The target was a STAS/SEC14 domain-containing protein from Pontibacter: MYSTEKDTTQEQTGTLVAQNQCYKILYAPHQNRLYLSIHGFWKNKNAVPEYLPDLKRALLLVKPDFTLLLDTRTMITHPQAVMSLHVEAQTLLREAGMKKAACVDPADRIATLQLEDTFSQSRFSSRHFTSYAEAEAWLNE

The starting binder was a nanobody (VHH): QLQLVESGGGLVQAGGSMRLSCAASRNENFVIDGWHRQAPGKQRELVAKILGRVIFDADSVKGRFTISRDNTKNTVYLQMNSLKVEDTAVYYCAAGEFGGTTSYWGQGTQVTVSS

Here is the predicted structure of the unmutated complex.
Amino acid sequence: MYSTEKDTTQEQTGTLVAQNQCYKILYAPHQNRLYLSIHGFWKNKNAVPEYLPDLKRALLLVKPDFTLLLDTRTMITHPQAVMSLHVEAQTLLREAGMKKAACVDPADRIATLQLEDTFSQSRFSSRHFTSYAEAEAWLNE
Amino acid sequence: QLQLVESGGGLVQAGGSMRLSCAASRNENFVIDGWHRQAPGKQRELVAKILGRVIFDADSVKGRFTISRDNTKNTVYLQMNSLKVEDTAVYYCAAGEFGGTTSYWGQGTQVTVSS
Repeated sequence: MYSTEKDTTQEQTGTLVAQNQCYKILYAPHQNRLYLSIHGFWKNKNAVPEYLPDLKRALLLVKPDFTLLLDTRTMITHPQAVMSLHVEAQTLLREAGMKKAACVDPADRIATLQLEDTFSQSRFSSRHFTSYAEAEAWLNE
Repeated sequence: QLQLVESGGGLVQAGGSMRLSCAASRNENFVIDGWHRQAPGKQRELVAKILGRVIFDADSVKGRFTISRDNTKNTVYLQMNSLKVEDTAVYYCAAGEFGGTTSYWGQGTQVTVSS
């Protein structure tokens, strides 16, 4: 009987728009969903010069009423100058007609407070989770 | 069942203007979201996209073409100014299915820019 080594890792079918040490952006066309992850420490705006351009390129792929999974579990605190990029990104997503968003909160409590402040500034609406699986299940409802 | 109808194409002299319209037969499950074009021997390319209040346009048409939506109708327009011979192409409007992955295209309308 023929048998091949199977990749048991959950495979995200979609277009990888950007990936680096600071962030990852993927579009999953079957769900019409953007997956955005924020990682670690962003020293300044120059550490992520393509962040907003990459997000705009991802929006070229989406269809109306797209959803977002925002994974910030490994995000730590960022300088205030960088926080303005998060406000800009959140504003762009809201203005592009994002239907709903799930945010998987940072493990770092200070980063969580920073992020919540940016959501307030950008009027970004999301439901908060500590589990990636629960966030994705909620978006699939 | 969904029909996208482009109109407004035709022959125009370089430097001229033209307005394309795209209307859909239904609007409950579909949203018209952009314009593409295909010149002879070339691949279809995005010209402009409108997503919510955010507008994207190709570098080749930036500042000359404007996409807009009639908020009271399921109609999207492409205003084309300062037309160049290289803008000659068949222009297609596109719509995305609400809650799905299907994209729909109109039949296309020819735009010919003469020098």

The site centred on target residues Lys56 to Asp65, where a helix runs into a loop, and on a second helical stretch bearing Leu92, Glu95 and Ala96. The binder's CDR2 covered the largely hydrophobic helical surface, while CDR1 and CDR3 met the target's loop at Lys63, Pro64 and Asp65. Numbering is sequential along each chain and follows no antibody scheme.

All structures and binding outcomes here were computed, not measured. Each variant was built on the best design so far, called the reference, and compared with it.

## L51W and T101G

The model suggested that L51W with T101G severely hindered recognition of the target. In the reference, binder Leu51 sat against target Leu59, Val62 and Ala96, and binder Thr101 against target Pro29 and His30. The variant could not be placed reliably. Tryptophan may have crowded the hydrophobic patch, but the two changes were not separated.

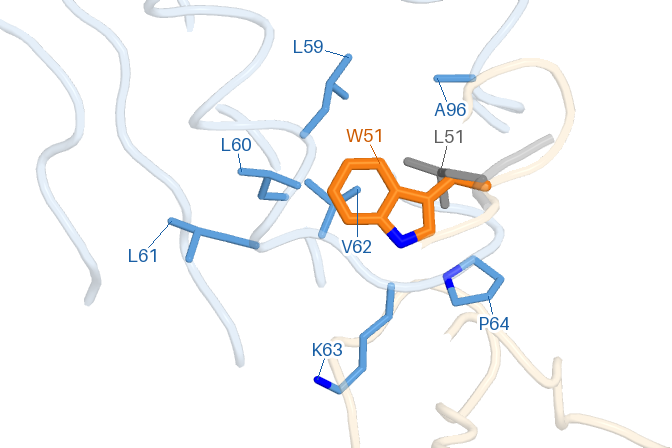
L51W overlaid on the reference pose near target Leu59, Val62 and Ala96, with the old side chain gray, the new one orange and target residues blue. The close-ups each come from a single predicted structure, whose polar contacts are dashed; some don't hold up in repeat predictions, and the text doesn't count them.

## D33G and F98I

Against the reference, the variant with D33G and F98I ranked far lower for predicted binding. Binder Asp33 in CDR1 had grazed target Pro64, and Phe98 in CDR3 had rested on target Asp65. No dependable complex emerged, and these modest contacts did not reveal which change was responsible.

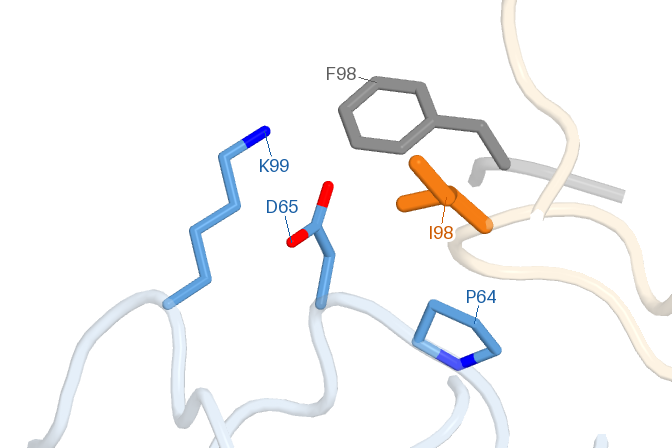
F98I overlaid on the reference pose, with target Pro64, Asp65 and Lys99.

## D33F and G100A

D33F with G100A appeared highly detrimental to predicted binding. Binder Asp33 and Gly100 had only brushed target Pro64 and Lys63, respectively, yet the variant had no well-defined binding mode. Asp33 may have mattered more than its contact implied, although both of its replacements came with a second change.

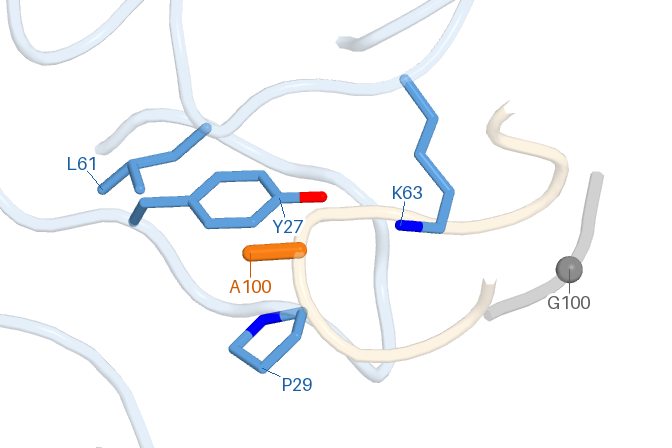
G100A overlaid on the reference pose, with target Tyr27, Pro29, Leu61 and Lys63.

## L51I and S103W

According to the model, L51I with S103W greatly impaired recognition. The changes reshaped binder Leu51 on the hydrophobic patch and removed the hydroxyl of binder Ser103, which had hydrogen-bonded to target Lys63. Without a trustworthy structure, this variant alone could not assign the loss to either position.

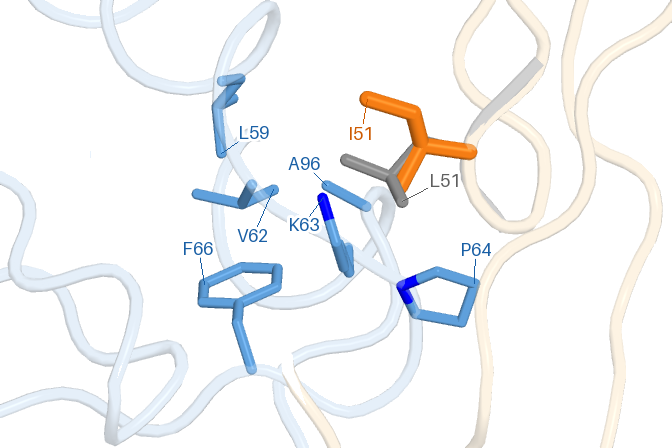
L51I overlaid on the reference pose, with target Leu59, Val62, Pro64 and Ala96.

## K49W

The K49W variant ranked far below the reference for predicted binding. Lys49 in CDR2 had lain against target Leu60 and hydrogen-bonded to the backbone of target Leu60 and Val62. A lysine's amino group suits the carbonyls exposed where a helix ends. Tryptophan probably could not reproduce that arrangement, and the model found no convincing placement.

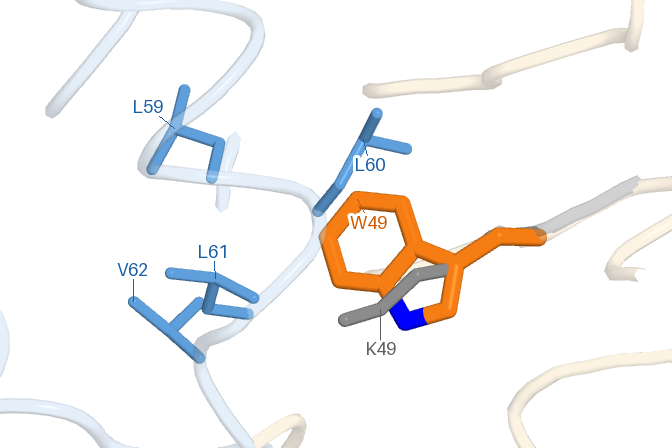
K49W overlaid on the reference pose, with target Leu59 through Val62.

## D57Y and S103Y

D57Y with S103Y appeared beneficial to predicted binding, and this variant became the reference. Binder Tyr103 lay against target Lys63, replacing serine's hydrogen bond with packing, which suits an aromatic ring beside lysine's long aliphatic stem. Binder position 57 had no consistent target contact before or after. Tyr103 was thus the more visible contributor, though an indirect effect of Tyr57 remained possible.

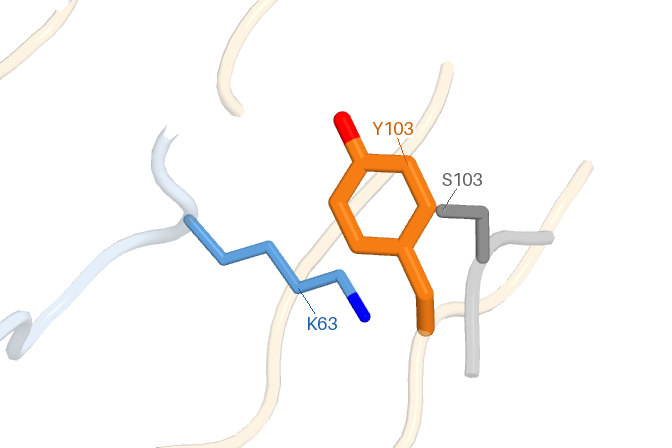
S103Y beside target Lys63.

## F56I and Y103D

The model suggested that F56I with Y103D hindered recognition. Binder Phe56 had spanned target Lys56, Leu59 and Leu60, whereas isoleucine reached only the leucines. Binder Asp103 scarcely met target Lys63 despite its opposite charge. Either loss of packing could explain the decline, which came despite added contact from binder Leu46 and Lys49 to target Leu60.

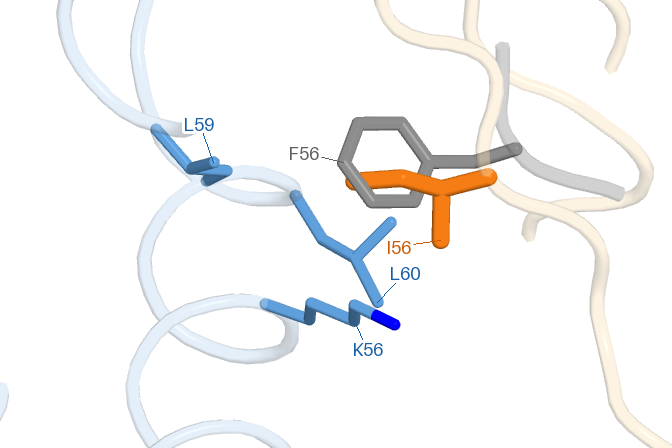
F56I beside target Lys56, Leu59 and Leu60.

## K49Y and G52R

Benchmarked against the reference, the variant with K49Y and G52R ranked far lower for predicted binding. Binder Lys49 had hydrogen-bonded to the backbone of target Leu59, Leu60 and Val62, while binder Gly52 had skimmed target Glu95, Ala96 and Gly97. No reliable complex formed in the model. Given the K49W result, losing the lysine was a plausible cause.

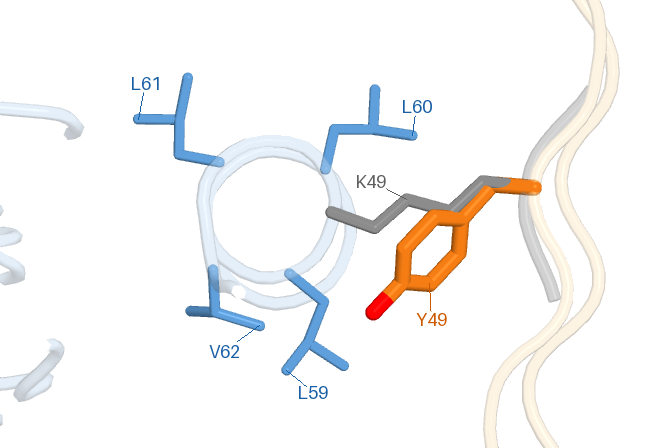
K49Y overlaid on the reference pose, with target Leu59 through Val62.

## G52R and V54L

G52R with V54L appeared detrimental to modelled binding. Binder Arg52 leaned on target Gly97, and binder Leu54 kept valine's contacts with target Leu92, Glu95 and Ala96. Binder Leu46 and Lys49 also gained contact with target Leu60, so the contacts did not explain the decline. Because Arg52 allowed a defined pose here, K49Y looked the likelier source of the previous collapse.

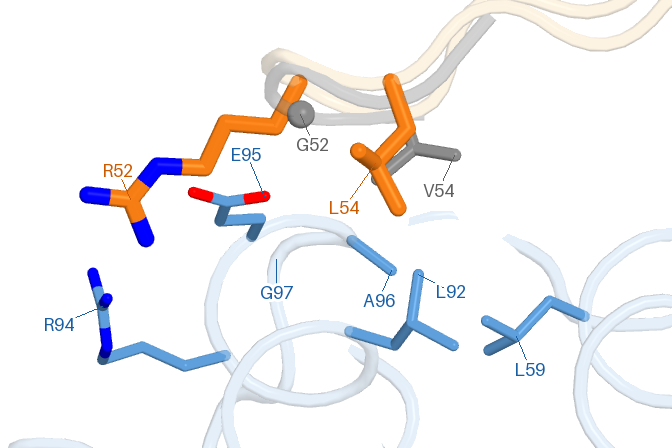
V54L and G52R beside target Leu92, Glu95, Ala96 and Gly97.

## K49L

The model indicated that K49L severely hindered recognition. Leucine offered a hydrocarbon side chain without aromatic bulk, but nothing to replace the hydrogen bonds from binder Lys49 to the target backbone. The binder again could not be positioned with confidence, suggesting that the amino group was what this position needed.

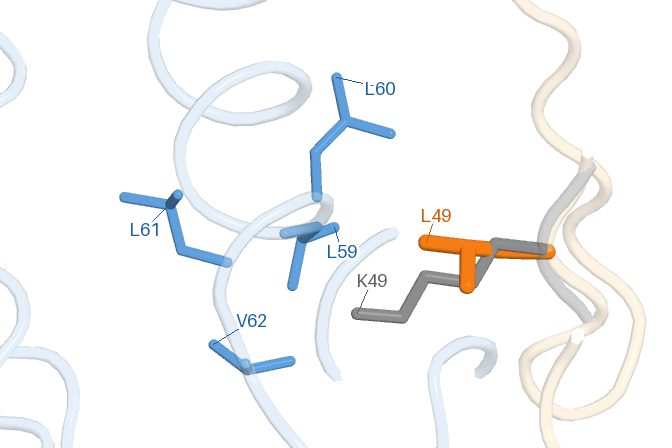
K49L overlaid on the reference pose, with target Leu59 through Val62.

## L51W

On its own, L51W ranked far below the reference for predicted binding. No dependable pose remained, so the tryptophan was damaging even without T101G. The space that binder Leu51 filled among target Leu59, Val62 and Ala96 was probably too small for an indole ring.

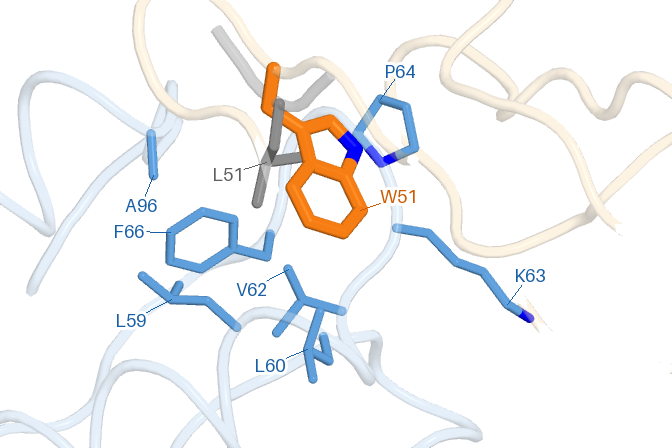
L51W overlaid on the reference pose, with target Leu59, Val62, Phe66 and Ala96.

## F56L and G100S

F56L with G100S appeared to benefit predicted binding, and both were carried forward. Unlike the earlier isoleucine, binder Leu56 retained contact with target Lys56 as well as Leu59 and Leu60, while binder Leu46 and Lys49 settled against target Leu60. Binder position 100 had no lasting contact as glycine or serine. Leucine may have fitted the helix better, or serine may have influenced CDR3's shape.

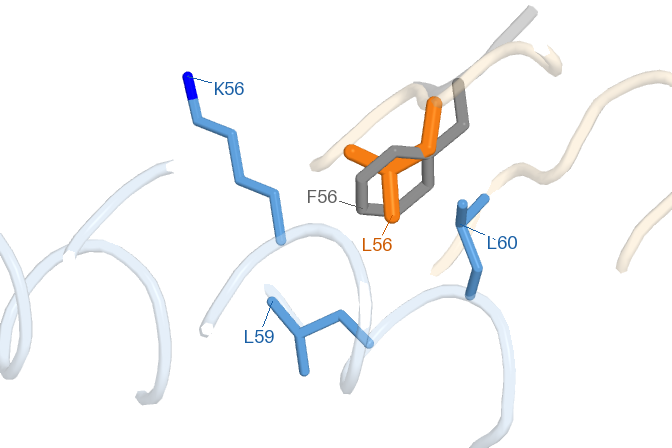
F56L beside target Lys56, Leu59 and Leu60.

## G96A

The model suggested that G96A had little effect on recognition, and the change was not kept. The added methyl group in CDR3 firmed up a marginal contact with target Pro64. However, binder Gly99 lost its backbone hydrogen bond to target Asp65, and binder Arg53 came near the like-charged target Arg94. These effects may have cancelled out.

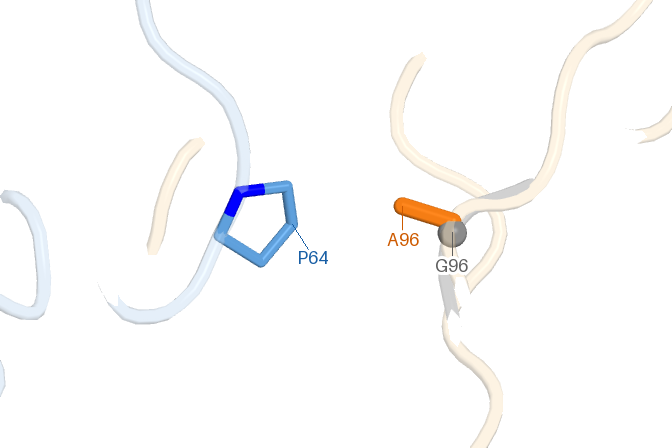
G96A beside target Pro64, with the earlier binder overlaid on the new pose.

## T102D

The T102D variant ranked higher for predicted binding and replaced the reference. Binder Thr102 had made no consistent contact, whereas Asp102 lay against target Lys6 and formed a salt bridge with it. Binder Thr101 also gained contact with target Gln31 and Asn32. The charge pair probably helped secure CDR3 to the target's N-terminal strand.

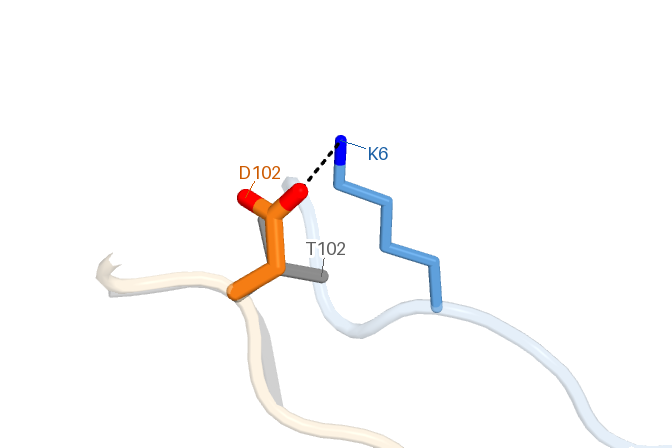
T102D beside target Lys6, with the earlier binder overlaid on the new pose.

## G99H and D102H

G99H with D102H appeared detrimental to predicted binding. Binder His99 preserved the backbone hydrogen bond to target Asp65, but binder His102 no longer engaged target Lys6. Losing the salt bridge was the likelier cause, consistent with T102D, although a cost from His99 could not be excluded.

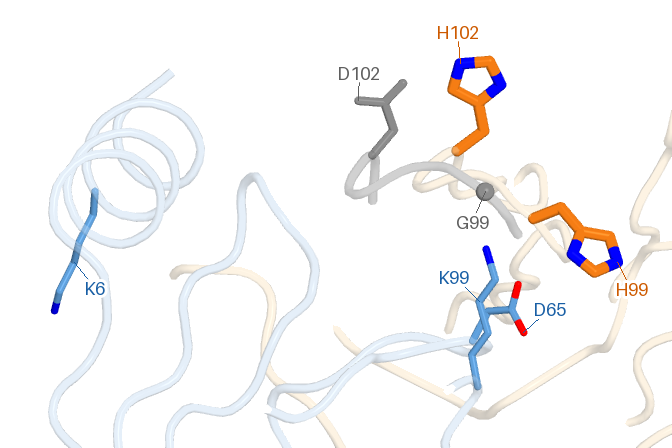
G99H and D102H beside target Lys6, Asp65 and Lys99.

## F98R and G99N

The model suggested that F98R with G99N enhanced recognition, and the pair entered the reference. Binder Arg98 formed a salt bridge with target Asp65, a more natural partner for a carboxylate than phenylalanine had been. Binder Asn99 kept the backbone bond to that aspartate and added a hydrogen bond to target Lys99. Framework Leu2 also gained packing against target Thr4. Either change, or both, may have supplied the benefit.

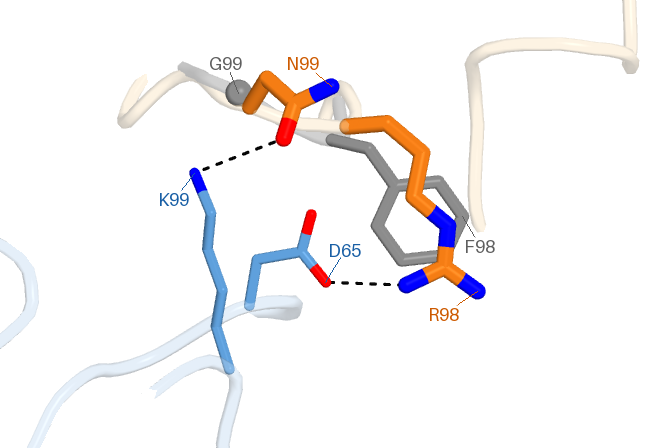
G99N and F98R beside target Asp65 and Lys99.

## I32L and Y103D

Compared with the reference, the variant with I32L and Y103D ranked far lower for predicted binding. Binder Tyr103 had lain against target Asp7 and Lys63 and shared a backbone hydrogen bond with that aspartate. Binder Asp103 made only a salt bridge to target Lys63. The pose shifted, and framework Leu2 and Leu4 lost their backbone bonds to target Thr4. Losing the ring probably loosened the hold on the N-terminal strand, though binder Leu32, with no consistent target contact, could have acted indirectly.

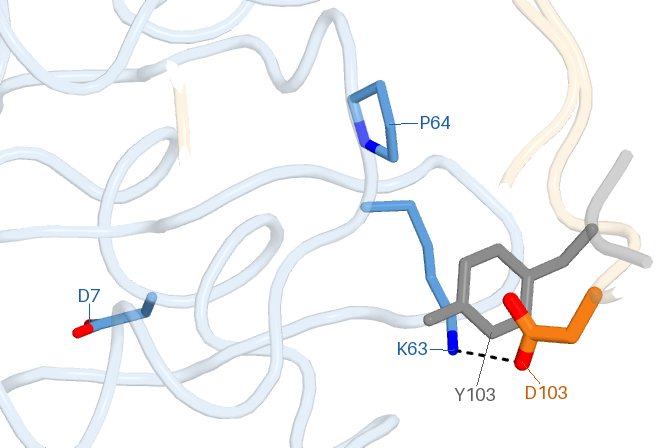
Y103D beside target Asp7, Lys63 and Pro64.

## L51I

L51I alone appeared inconsequential for predicted binding, so leucine stayed. Binder Ile51 still met target Val62 and Ala96 and exchanged target Leu59 for Pro64, while binder Thr101 lost a backbone hydrogen bond to target Lys63. This tolerance pointed to S103W in the earlier paired loss, although the reference had since changed.

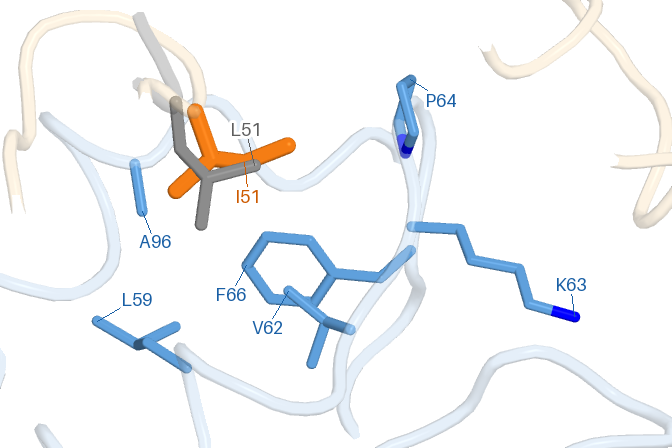
L51I beside target Leu59, Val62, Pro64 and Ala96.

## The resulting design

The best design carried F56L, D57Y, F98R, G99N, G100S, T102D and S103Y, and ranked far above the start for predicted binding: QLQLVESGGGLVQAGGSMRLSCAASRNENFVIDGWHRQAPGKQRELVAKILGRVILYADSVKGRFTISRDNTKNTVYLQMNSLKVEDTAVYYCAAGERNSTDYYWGQGTQVTVSS

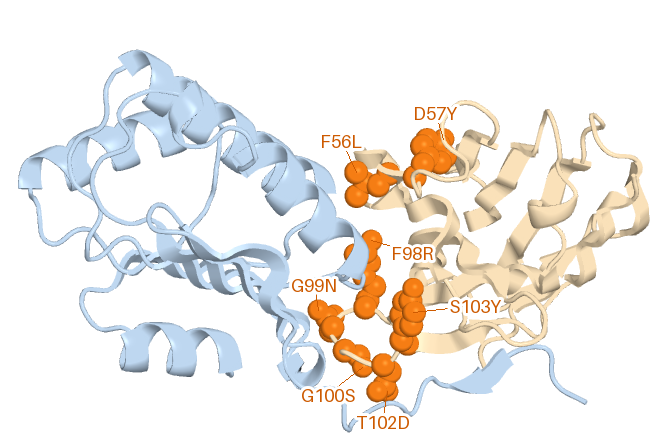
The whole complex, with the target pale blue, the binder pale orange and side chains that differ from the start as orange spheres.

On the target's helices, the predictions favored a CDR2 with one polar anchor among moderately sized aliphatic side chains. Binder Lys49 bonded to the backbone of target Leu60 and Val62, and no tested replacement was tolerated. Binder position 51 suited leucine or, in the final background, isoleucine. Binder Val54 and Leu56 covered the neighbouring hydrophobic surface, though neither position was varied alone.

In CDR3, the predictions favored complementary charges and hydrogen bonds: Asp102 for target Lys6, Arg98 for target Asp65 and Asn99 for target Lys99, with Tyr103 lying across target Asp7 and Lys63. Only the benefit of Asp102 was isolated. In the confidently modelled final interface, framework Leu2, Leu4, Trp105 and Gln107 also made backbone hydrogen bonds along target Ser3 to Glu5, an arrangement that seemed worth preserving.

The predictions argued most clearly against replacing binder Lys49 or putting tryptophan at position 51. Paired changes also cast doubt on replacing binder Asp33 or Asp102, on arginine at 52, and on aspartate or tryptophan at 103, where even a new salt bridge did not appear to make up for the tyrosine.